Antibody variants against a sensory transduction regulator

The target is a sensory transduction regulator from Actinomycetota, possibly a single domain of the full protein. Its site combines a helical face, where hydrophobic side chains lie among acidic ones, with an adjoining region of strands and loops that is also rich in carboxylates. The binder is an antibody Fv, numbered sequentially along each chain.

Target sequence: MSRDPRTTVERFVAELEGETRRLAFAEWGITVDAAGWPLDVGLAIRDGLFRAQAHVIGPDRIDPHDLLRWNRQIPYLCFAHTRDGEVWIQGELPLSAIDPPQLDAFLGLLVLSVVQAREAAGRAKED

Starting design: VH: EVQLVQSGAEVKKPGASVKVSCKASGYTHFSYFIHWVRQAPGQGLEWIGYIHFLYDIPTYARKFQGRVTMTADTSTSTVYMELSSLRSEDTAVYYCARGLLLRPNLLAYWGQGTLVTVSS VL: DVQVTQSPSSLSASVGDRVTITCRSSQSLQDYYGKNRLSWYLHKPGKAPQLLIYEASTRASGVPDRFSGSGSGTDFTLTISSLQPEDFATYYCQQILKTPLTFGQGTKVEIK

This is the structural model for those sequences.
């Protein structure tokens, strides 16, 4: 295990190819194209946890029953919506789990989950 | 440096299947989408689908749904594309390509191509 | 499915010429945030395709300044301001907004 979770995350983000940024101490941003358009992912170490969150899509584009069903199949992460119906994905890892393979798997699952959700929303619109 | 090396040319009869491999090297992460694109003689590029390398979950173009199967094997750093019920119009050069980690639909790294010939 | 159509199918040009290729989409390629999800590729026989332009107008790393992209919504243009000998190839646009990630039929740029 790397000695310092913050340093491990910082190195992992710095090695990503693409649009990344250091936002503040122990806070990072990455922009990922998911299903053909950008996903801005906020990453932080806060309250003893590594946290990620991203806005997925606007209101009334995904049935909340689908979000709840998909949540059963994605470890560490969940879809949620705001009071106004904006769909987000969020998740956390304990700092003891932080190493490069775990970060790769966690962010990979986040991106994959958003890709699948956005593609499903696109297919429903075609109906 | 990222490299994608594909398996060699194949000659098949109509009705057979072909399985093309794409071995990735030069990186230690597997959270990438690997795309497959083909070009038939005298024709343009045609997108077949992609697969998430780490989670082994594919998405196929409707035209190929039911005939194509993509799989990933992280232990050998290899992705496979299998096309069944081959027809003469499936004769093409088949490419694998990897998108950028943060822009997975931008095909920045390509394999050398695999010629598949389907002849009677 | 989103269809993209290129024009012309082929053209003849000389070194130093300005070349313009158009790509038209069956529906808008603007994403949720207004960015145009169209890419341009260069392809020579016997070689793998090469990414030139993404987001309609952004050059990929290592692509010479003579290549530029423009357009919005459904209409897009690739311009080569002064053709070089290595630019004789087939050019493809690709929409990357939604799967299937369709390509245009290609534009072959030939030496006059």
């Amino acid at each position: 295990m790397s000695r310092d979770p913050r340093t491990t995350v910082e190195r992992f983000v710095a090695e990503l190819e693409g649009e990344t940024r250091r936002l503040a101490f122990a806070e990072w941003g990455i922009t990922v194209d998911a299903a053909g358009w950008p996903l801005d992912v906020g990453l932080a170490i806060r309250d003893g946890l590594f946290r990620a969150q991203a806005h997925v899509i606007g209101p009334d584009r995904i049935d909340p029953h689908d979000l709840l069903r998909w949540n059963r199949q994605i470890p560490y992460l969940c879809f949620a919506h705001t009071r106004d119906g904006e769909v987000w994905i969020q998740g956390e890892l304990p700092l003891s789990a932080i190493d490069p393979p775990q970060l790769d798997a966690f962010l990979g699952l986040l991106v994959l989950s958003v890709v699948q959700a956005r593609e499903a929303a696109g297919r429903a619109k075609e109906d | 440096e990222v490299q994608l090396v594909q398996s060699g040319a194949e000659v098949k009869k109509p009705g057979a299947s072909v399985k093309v491999s794409c071995k990735a090297s030069g990186y230690t992460h597997f959270s990438y989408f690997i795309h497959w694109v083909r070009q038939a003689p005298g024709q343009g590029l045609e997108w077949i689908g992609y697969i998430h390398f780490l989670y082994d979950i594919p998405t196929y173009a409707r035209k190929f749904q039911g005939r194509v199967t993509m799989t990933a094997d992280t232990s050998t750093s290899t992705v496979y594309m299998e096309l069944s019920s081959l027809r003469s119009e499936d004769t093409a050069v088949y490419y694998c390509a990897r998108g950028l980690l943060l822009r997975p639909n931008l095909l920045a790294y390509w394999g050398q191509g695999t010629l598949v010939t389907v002849s009677s | 499915d989103v269809q993209v159509t290129q024009s012309p199918s082929s053209l003849s040009a000389s070194v130093g010429d300005r070349v313009t290729i158009t790509c038209r989409s069956s529906q808008s390629l603007q994403d949720y945030y207004g960015k145009n999800r169209l890419s341009w590729y260069l392809h020579k026989p016997g070689k793998a395709p090469q990414l030139l332009i993404y987001e309609a107008s952004t050059r990929a790393s290592g692509v010479p300044d003579r290549f530029s992209g423009s357009g919005s919504g459904t209409d897009f243009t690739l311009t080569i301001s002064s053709l070089q000998p290595e630019d004789f190839a087939t050019y493809y646009c690709q929409q990357i907004l939604k799967t299937p990630l369709t390509f245009g039929q290609g534009t072959k740029v030939e030496i006059k």

Nothing here is measured in a laboratory; both the structures and the effects of mutations are computed. Binder residues carry the prefix VH or VL, and residues without one belong to the target. Each trial is built on and compared with the reference, the best design so far.

In the starting model, CDR-H1 lies against F12 and D104, while CDR-H2 follows the helix from A105 to E119. CDR-H3 reaches the loop around E17 and the strand bearing D33, and CDR-L1 covers W37 and P38.

The first trial, spanning CDR-H1, CDR-H2 and CDR-L3, is VH F30A + VH H52V + VL K98E, predicted to be a far worse binder. In the reference, the VH F30 backbone hydrogen-bonds to D104, VH H52 rests on L112, and VL K98 grazes E126. A glutamate near E126 could be repelled, but the variant cannot be placed reliably on the target, and no single mutation can be blamed.

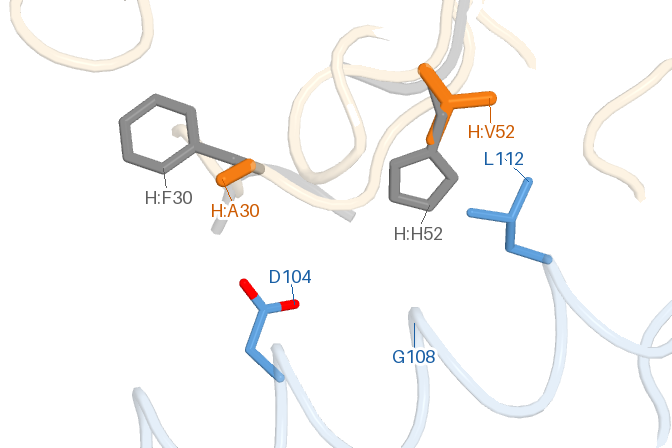
VH H52V and VH F30A are overlaid on the reference pose near D104, G108 and L112, with old side chains gray, new ones orange and target residues blue. Dashes in these pictures mark polar contacts in a single prediction; the description keeps to bonds found in a majority of the models.

The binder is next altered by VH Y55F, and its predicted grip loosens greatly. This CDR-H2 tyrosine hydrogen-bonds to the A105 backbone and lies against L109 and L112. Phenylalanine keeps the ring but lacks the hydroxyl, which suggests that the hydroxyl helps seat an aromatic ring here. The variant yields no dependable pose in which to check this.

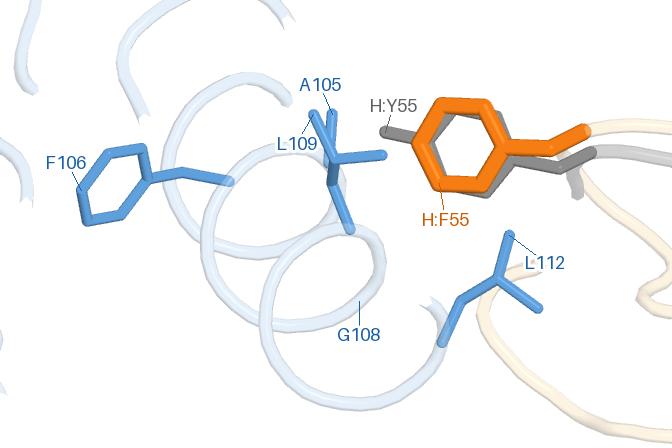
VH Y55F is shown beside A105, L109 and L112.

Relative to the reference, VL R37Y seems to favor complex formation in the model. The CDR-L1 arginine forms a salt bridge with D33 and touches P38, whereas tyrosine simply rests against D33. Nearby, VL Y33 gains contact with D40 and VL Y32 leaves W37. A better fit of the loop may outweigh the lost charge pair. This variant becomes the reference.

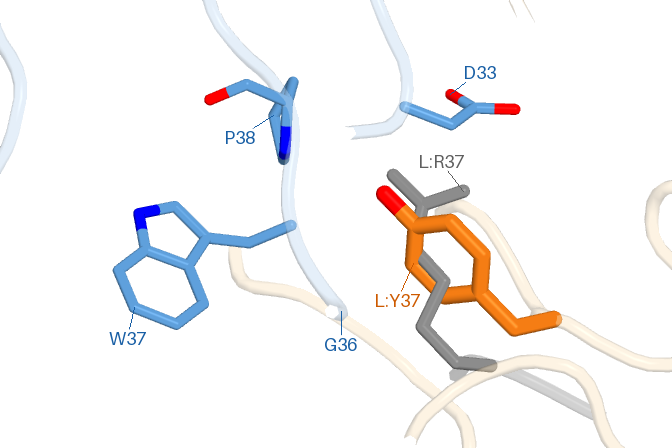
VL R37Y is shown with D33, G36, W37 and P38.

For VH S31R + VL Y33W + VL Y37Q, computed binding is far weaker than that of the reference. Beforehand, VH S31 hydrogen-bonds to both the side chain and backbone of D104, VL Y33 hydrogen-bonds to D40, and VL Y37 leans on D33. Arginine may be too large for the serine's place, and tryptophan lacks the tyrosine hydroxyl, but without a trustworthy structure these remain conjectures.

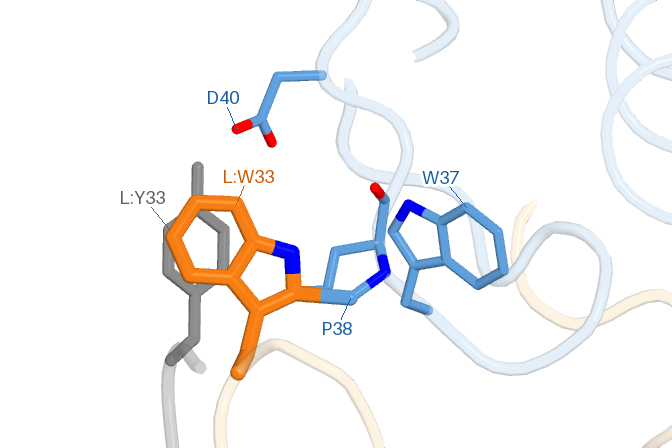
VL Y33W is shown beside W37, P38 and D40.

A CDR-L3 mutation, VL L97K, gives what is predicted to be a far better binder. The leucine sits against G36, joined to it by a hydrogen bond between backbones. Lysine preserves both interactions and adds a side-chain hydrogen bond to the G36 backbone, while VL Y32 regains W37. An amine on a long, flexible side chain plausibly suits an exposed loop carbonyl, to which leucine's side chain cannot donate. The mutation is carried forward.

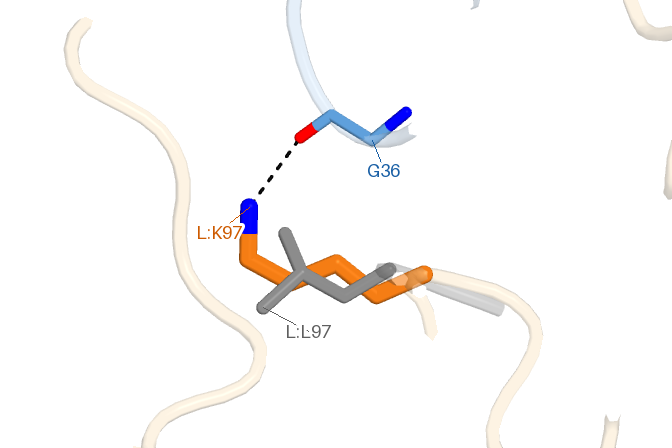
VL L97K is shown next to G36.

Altering the binder by VL D31N loosens its modelled grip. The CDR-L1 aspartate touches W37 and P38, but asparagine retains only P38. VL K97 also loses its side-chain bond to G36, although VL Y37 gains a hydrogen bond to D33. Since the two side chains are similar in size, the cost may arise from a shift in how the light-chain loops sit.

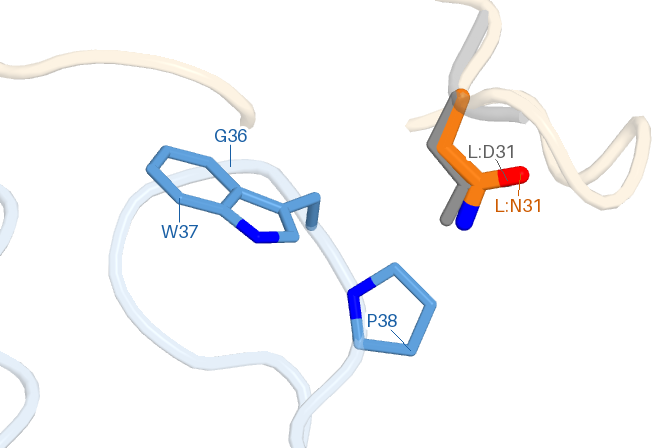
VL D31N is shown with G36, W37 and P38.

Compared with the reference, VH S31I + VH L54T + VH I57D is expected to disfavor complex formation strongly. VH I31 gives up the serine's hydrogen bonds to D104, and VH T54 no longer reaches A105. VH D57 hydrogen-bonds to Q116, which isoleucine only brushed, but this evidently does not compensate. The lost bonds to D104 are a plausible cause, though the trial does not isolate them.

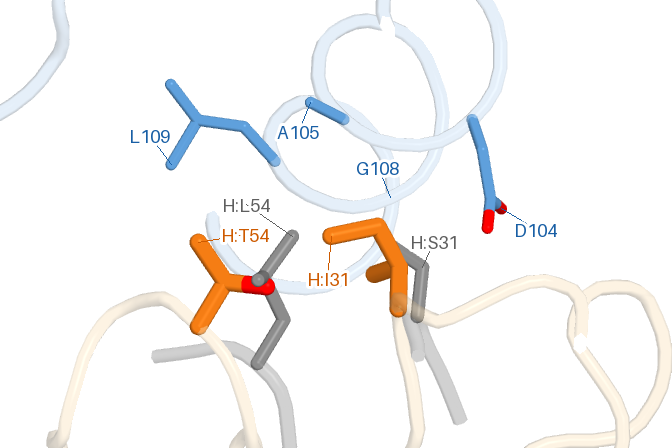
VH S31I and VH L54T are shown near D104, A105, G108 and L109.

The variant assessed next is VL D31Y + VL K35R, and its predicted binding is weaker than the reference's. VL Y31 still touches W37 and P38, and VL R35 keeps the lysine's salt bridge to D33 while adding one to E19. However, VL Y32 withdraws from W37 and P38, and the VL K97 side chain again releases G36. Bulkier residues may disturb their neighbors by more than the added charge pair repays.

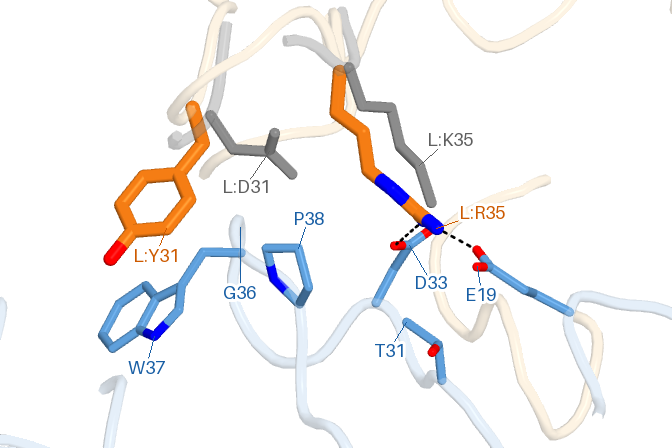
VL D31Y and VL K35R are shown with E19, D33, W37 and P38.

In CDR-H1, VH H29Y is probably a neutral change for modelled binding. Histidine contacts D104 in the reference, while tyrosine also reaches F12 and P100 and hydrogen-bonds to E15. The contacts do not explain why this broader footprint brings no clear benefit, and the reference is unchanged.

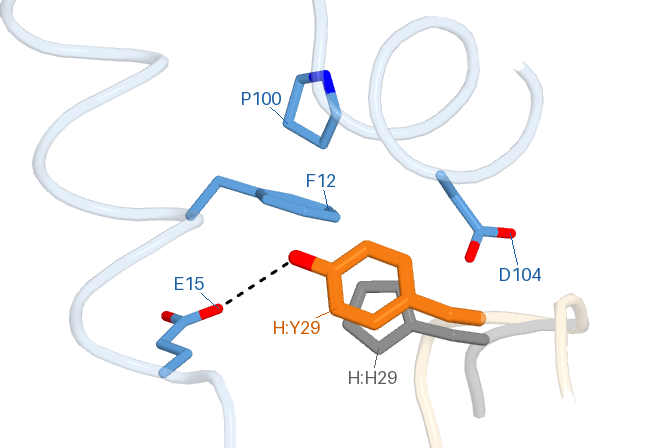
VH H29Y is shown among F12, E15, P100 and D104.

With VH S31I + VH L54Y + VH Y55R, the binder's computed hold is greatly loosened. Isoleucine again forfeits the bonds to D104, and VH Y54 loses the leucine's contact with A105. VH R55 still lies along L109 and L112 but makes no hydrogen bond to A105. VH Y32 takes up bonding to D104, apparently without making good the combined losses along this helix.

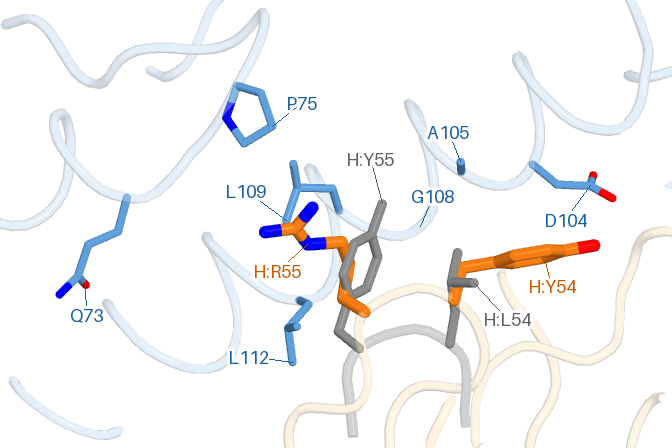
VH Y55R and VH L54Y are shown near D104, A105, L109 and L112.

Against the reference, VH H52R appears to disfavor the predicted complex markedly. Arginine touches L112 as histidine does, and VH F33 gains V115, but VH S31 loses part of its hold on D104 and VH L54 leaves A105. A long, charged side chain probably fits poorly against this hydrophobic stretch of helix and displaces its neighbors.

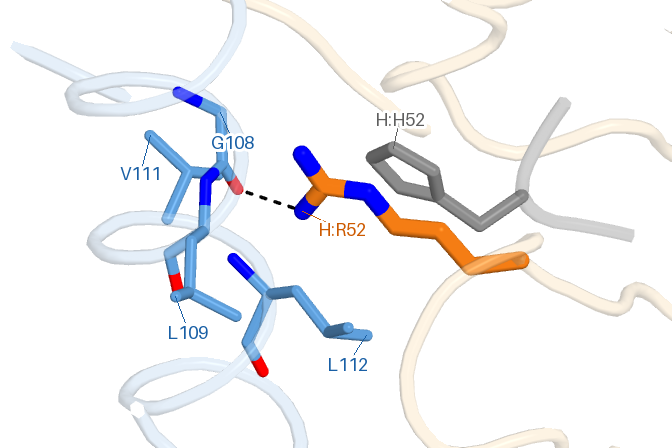
VH H52R is shown facing G108, L109, V111 and L112.

For the CDR-H3 variant VH L100S + VH R103K, predicted binding is stronger than that of the reference. Serine only skims E17, on which leucine rested, and lysine maintains the salt bridge to D33. VH L101 meanwhile gains contact with V111. Removing a hydrophobic group from beside a carboxylate may help, as may the new nonpolar contact, but the two mutations cannot be separated. Both enter the reference.

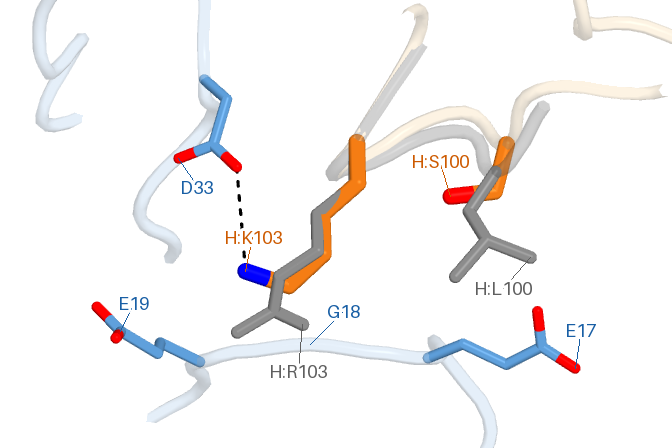
VH R103K and VH L100S are shown with E17, G18, E19 and D33.

A reduction in size within CDR-L1, VL Y32S, is predicted to be roughly neutral. Tyrosine lies against W37 and P38, whereas serine scarcely reaches P38; elsewhere, VH Y55 adds packing against A105. The ring at this position therefore seems to contribute little on balance. The reference keeps its tyrosine.

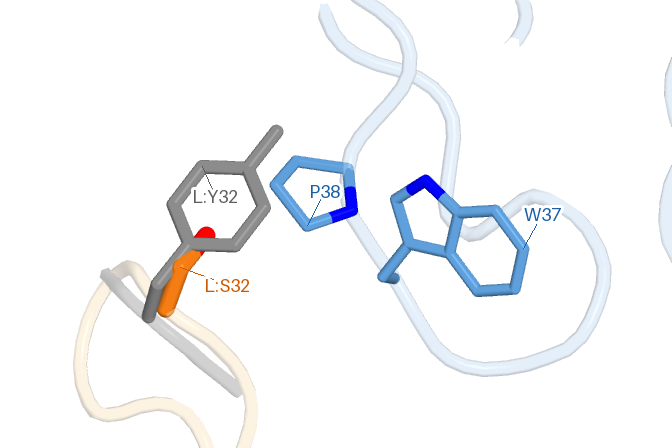
VL Y32S is shown beside W37 and P38.

The binder is then altered by VH H29Y + VH F30N + VL Y33R, and its modelled grip tightens. VH Y29 again extends to F12, P100 and E15, and VH N30 preserves the backbone hydrogen bond to D104. VL R33 stays on P38 and replaces the tyrosine's hydrogen bond to D40 with a salt bridge. Because VH H29Y alone was neutral on an earlier reference, the gain may come from the other mutations or from the combination. All three are carried forward.

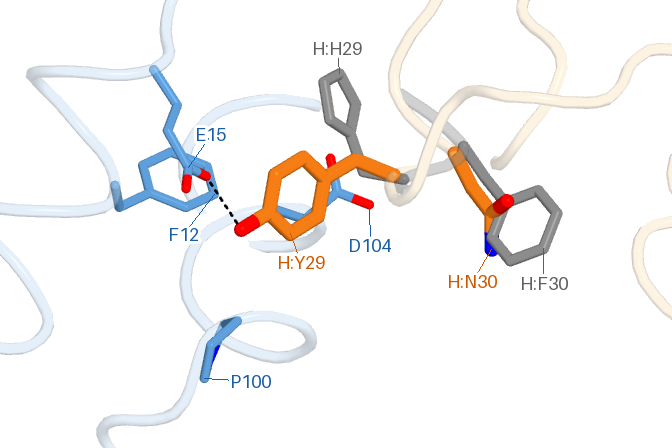
VH H29Y and VH F30N are shown with F12, E15, P100 and D104.

Relative to this reference, VH Y55T + VH Y109T + VL D31S seems to leave computed complex formation unaffected, and it is not retained. VH T55 keeps L112 but loses A105 and L109, VH T109 gives up a marginal contact with E17, and VL S31 keeps W37 without P38. New contacts, of VH H52 with G108, VH L54 with D104 and VL Y32 with W37, may compensate. The hydrogen bond to A105 thus appears dispensable in this setting, despite the earlier result with phenylalanine.

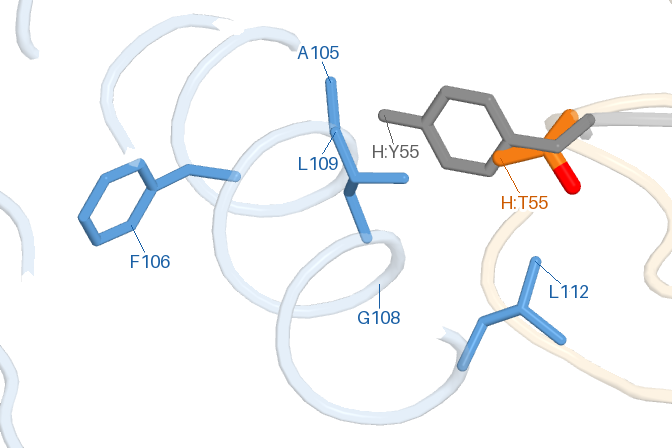
VH Y55T is shown near A105, G108, L109 and L112.

When VL K35S is assessed, its expected binding is on par with that of the reference. The lysine's salt bridge to D33 disappears, and serine finds no lasting contact. VH K103 also pairs with D33, which may make this CDR-L1 charge redundant. The mutation is not adopted.

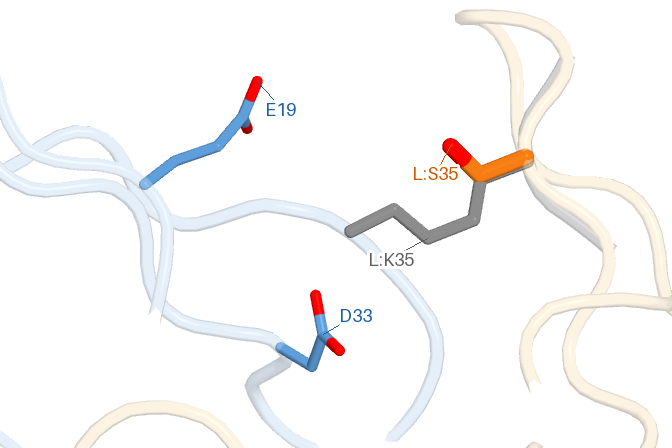
VL K35S is shown with E19 and D33.

A shorter side chain in CDR-H2, VH L54V, is probably neutral for predicted binding. Valine loses the leucine's contact with A105, while VH F33 picks up V111. That contact with A105 appears to matter little by itself, which points toward the accompanying mutations in the earlier losses involving this position. The reference stands.

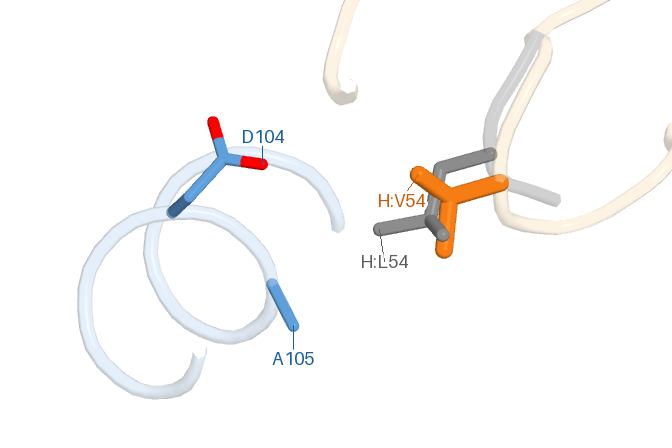
VH L54V is shown beside D104 and A105.

The best design of the series carries VH H29Y + VH F30N + VH L100S + VH R103K + VL Y33R + VL R37Y + VL L97K. It is predicted to bind far better than the starting design, and its interface is modelled with confidence.

Final design: VH: EVQLVQSGAEVKKPGASVKVSCKASGYTYNSYFIHWVRQAPGQGLEWIGYIHFLYDIPTYARKFQGRVTMTADTSTSTVYMELSSLRSEDTAVYYCARGSLLKPNLLAYWGQGTLVTVSS VL: DVQVTQSPSSLSASVGDRVTITCRSSQSLQDYRGKNYLSWYLHKPGKAPQLLIYEASTRASGVPDRFSGSGSGTDFTLTISSLQPEDFATYYCQQIKKTPLTFGQGTKVEIK

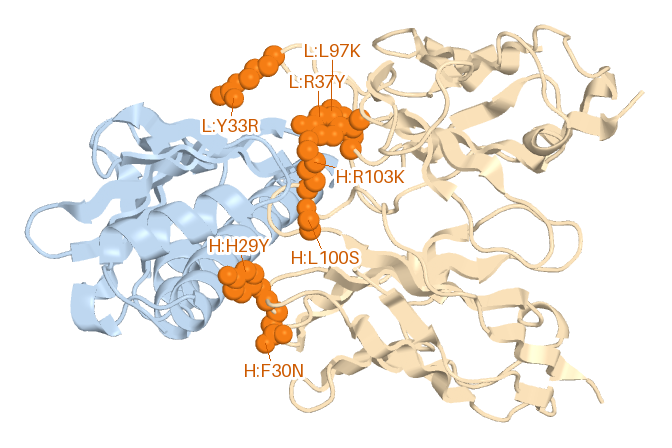
The whole final complex is shown with the target pale blue, the binder pale orange and side chains that differ from the start as orange spheres.

On the helical face, the predictions favor a small hydrogen-bonding residue at VH 31 to engage D104, supported by the backbone at VH 30. They prefer histidine to arginine at VH 52 against L112, and tyrosine to phenylalanine at VH 55, although threonine is tolerated there in one combination. In CDR-H3, the favored design sets VH L101 against L107 and V111 and VH L102 against L16 and I30, with VH R98 paired to E17; none of these three is varied in the trials.

On the strands and loops, the predictions favor well-placed basic side chains. The clearest case is lysine at VL 97, bonded to the G36 backbone. Arginine at VL 33 facing D40 and lysine at VH 103 facing D33 have support only in combination with other mutations. Positive charge is not preferred everywhere, since tyrosine outranks arginine at VL 37 and the lysine at VL 35 is expendable. The models argue against asparagine at VL 31, against combinations that put a bulky residue at VH 31, and more generally against new contacts gained at the expense of the hydrogen bonds from VH S31 to D104 and from VL K97 to G36.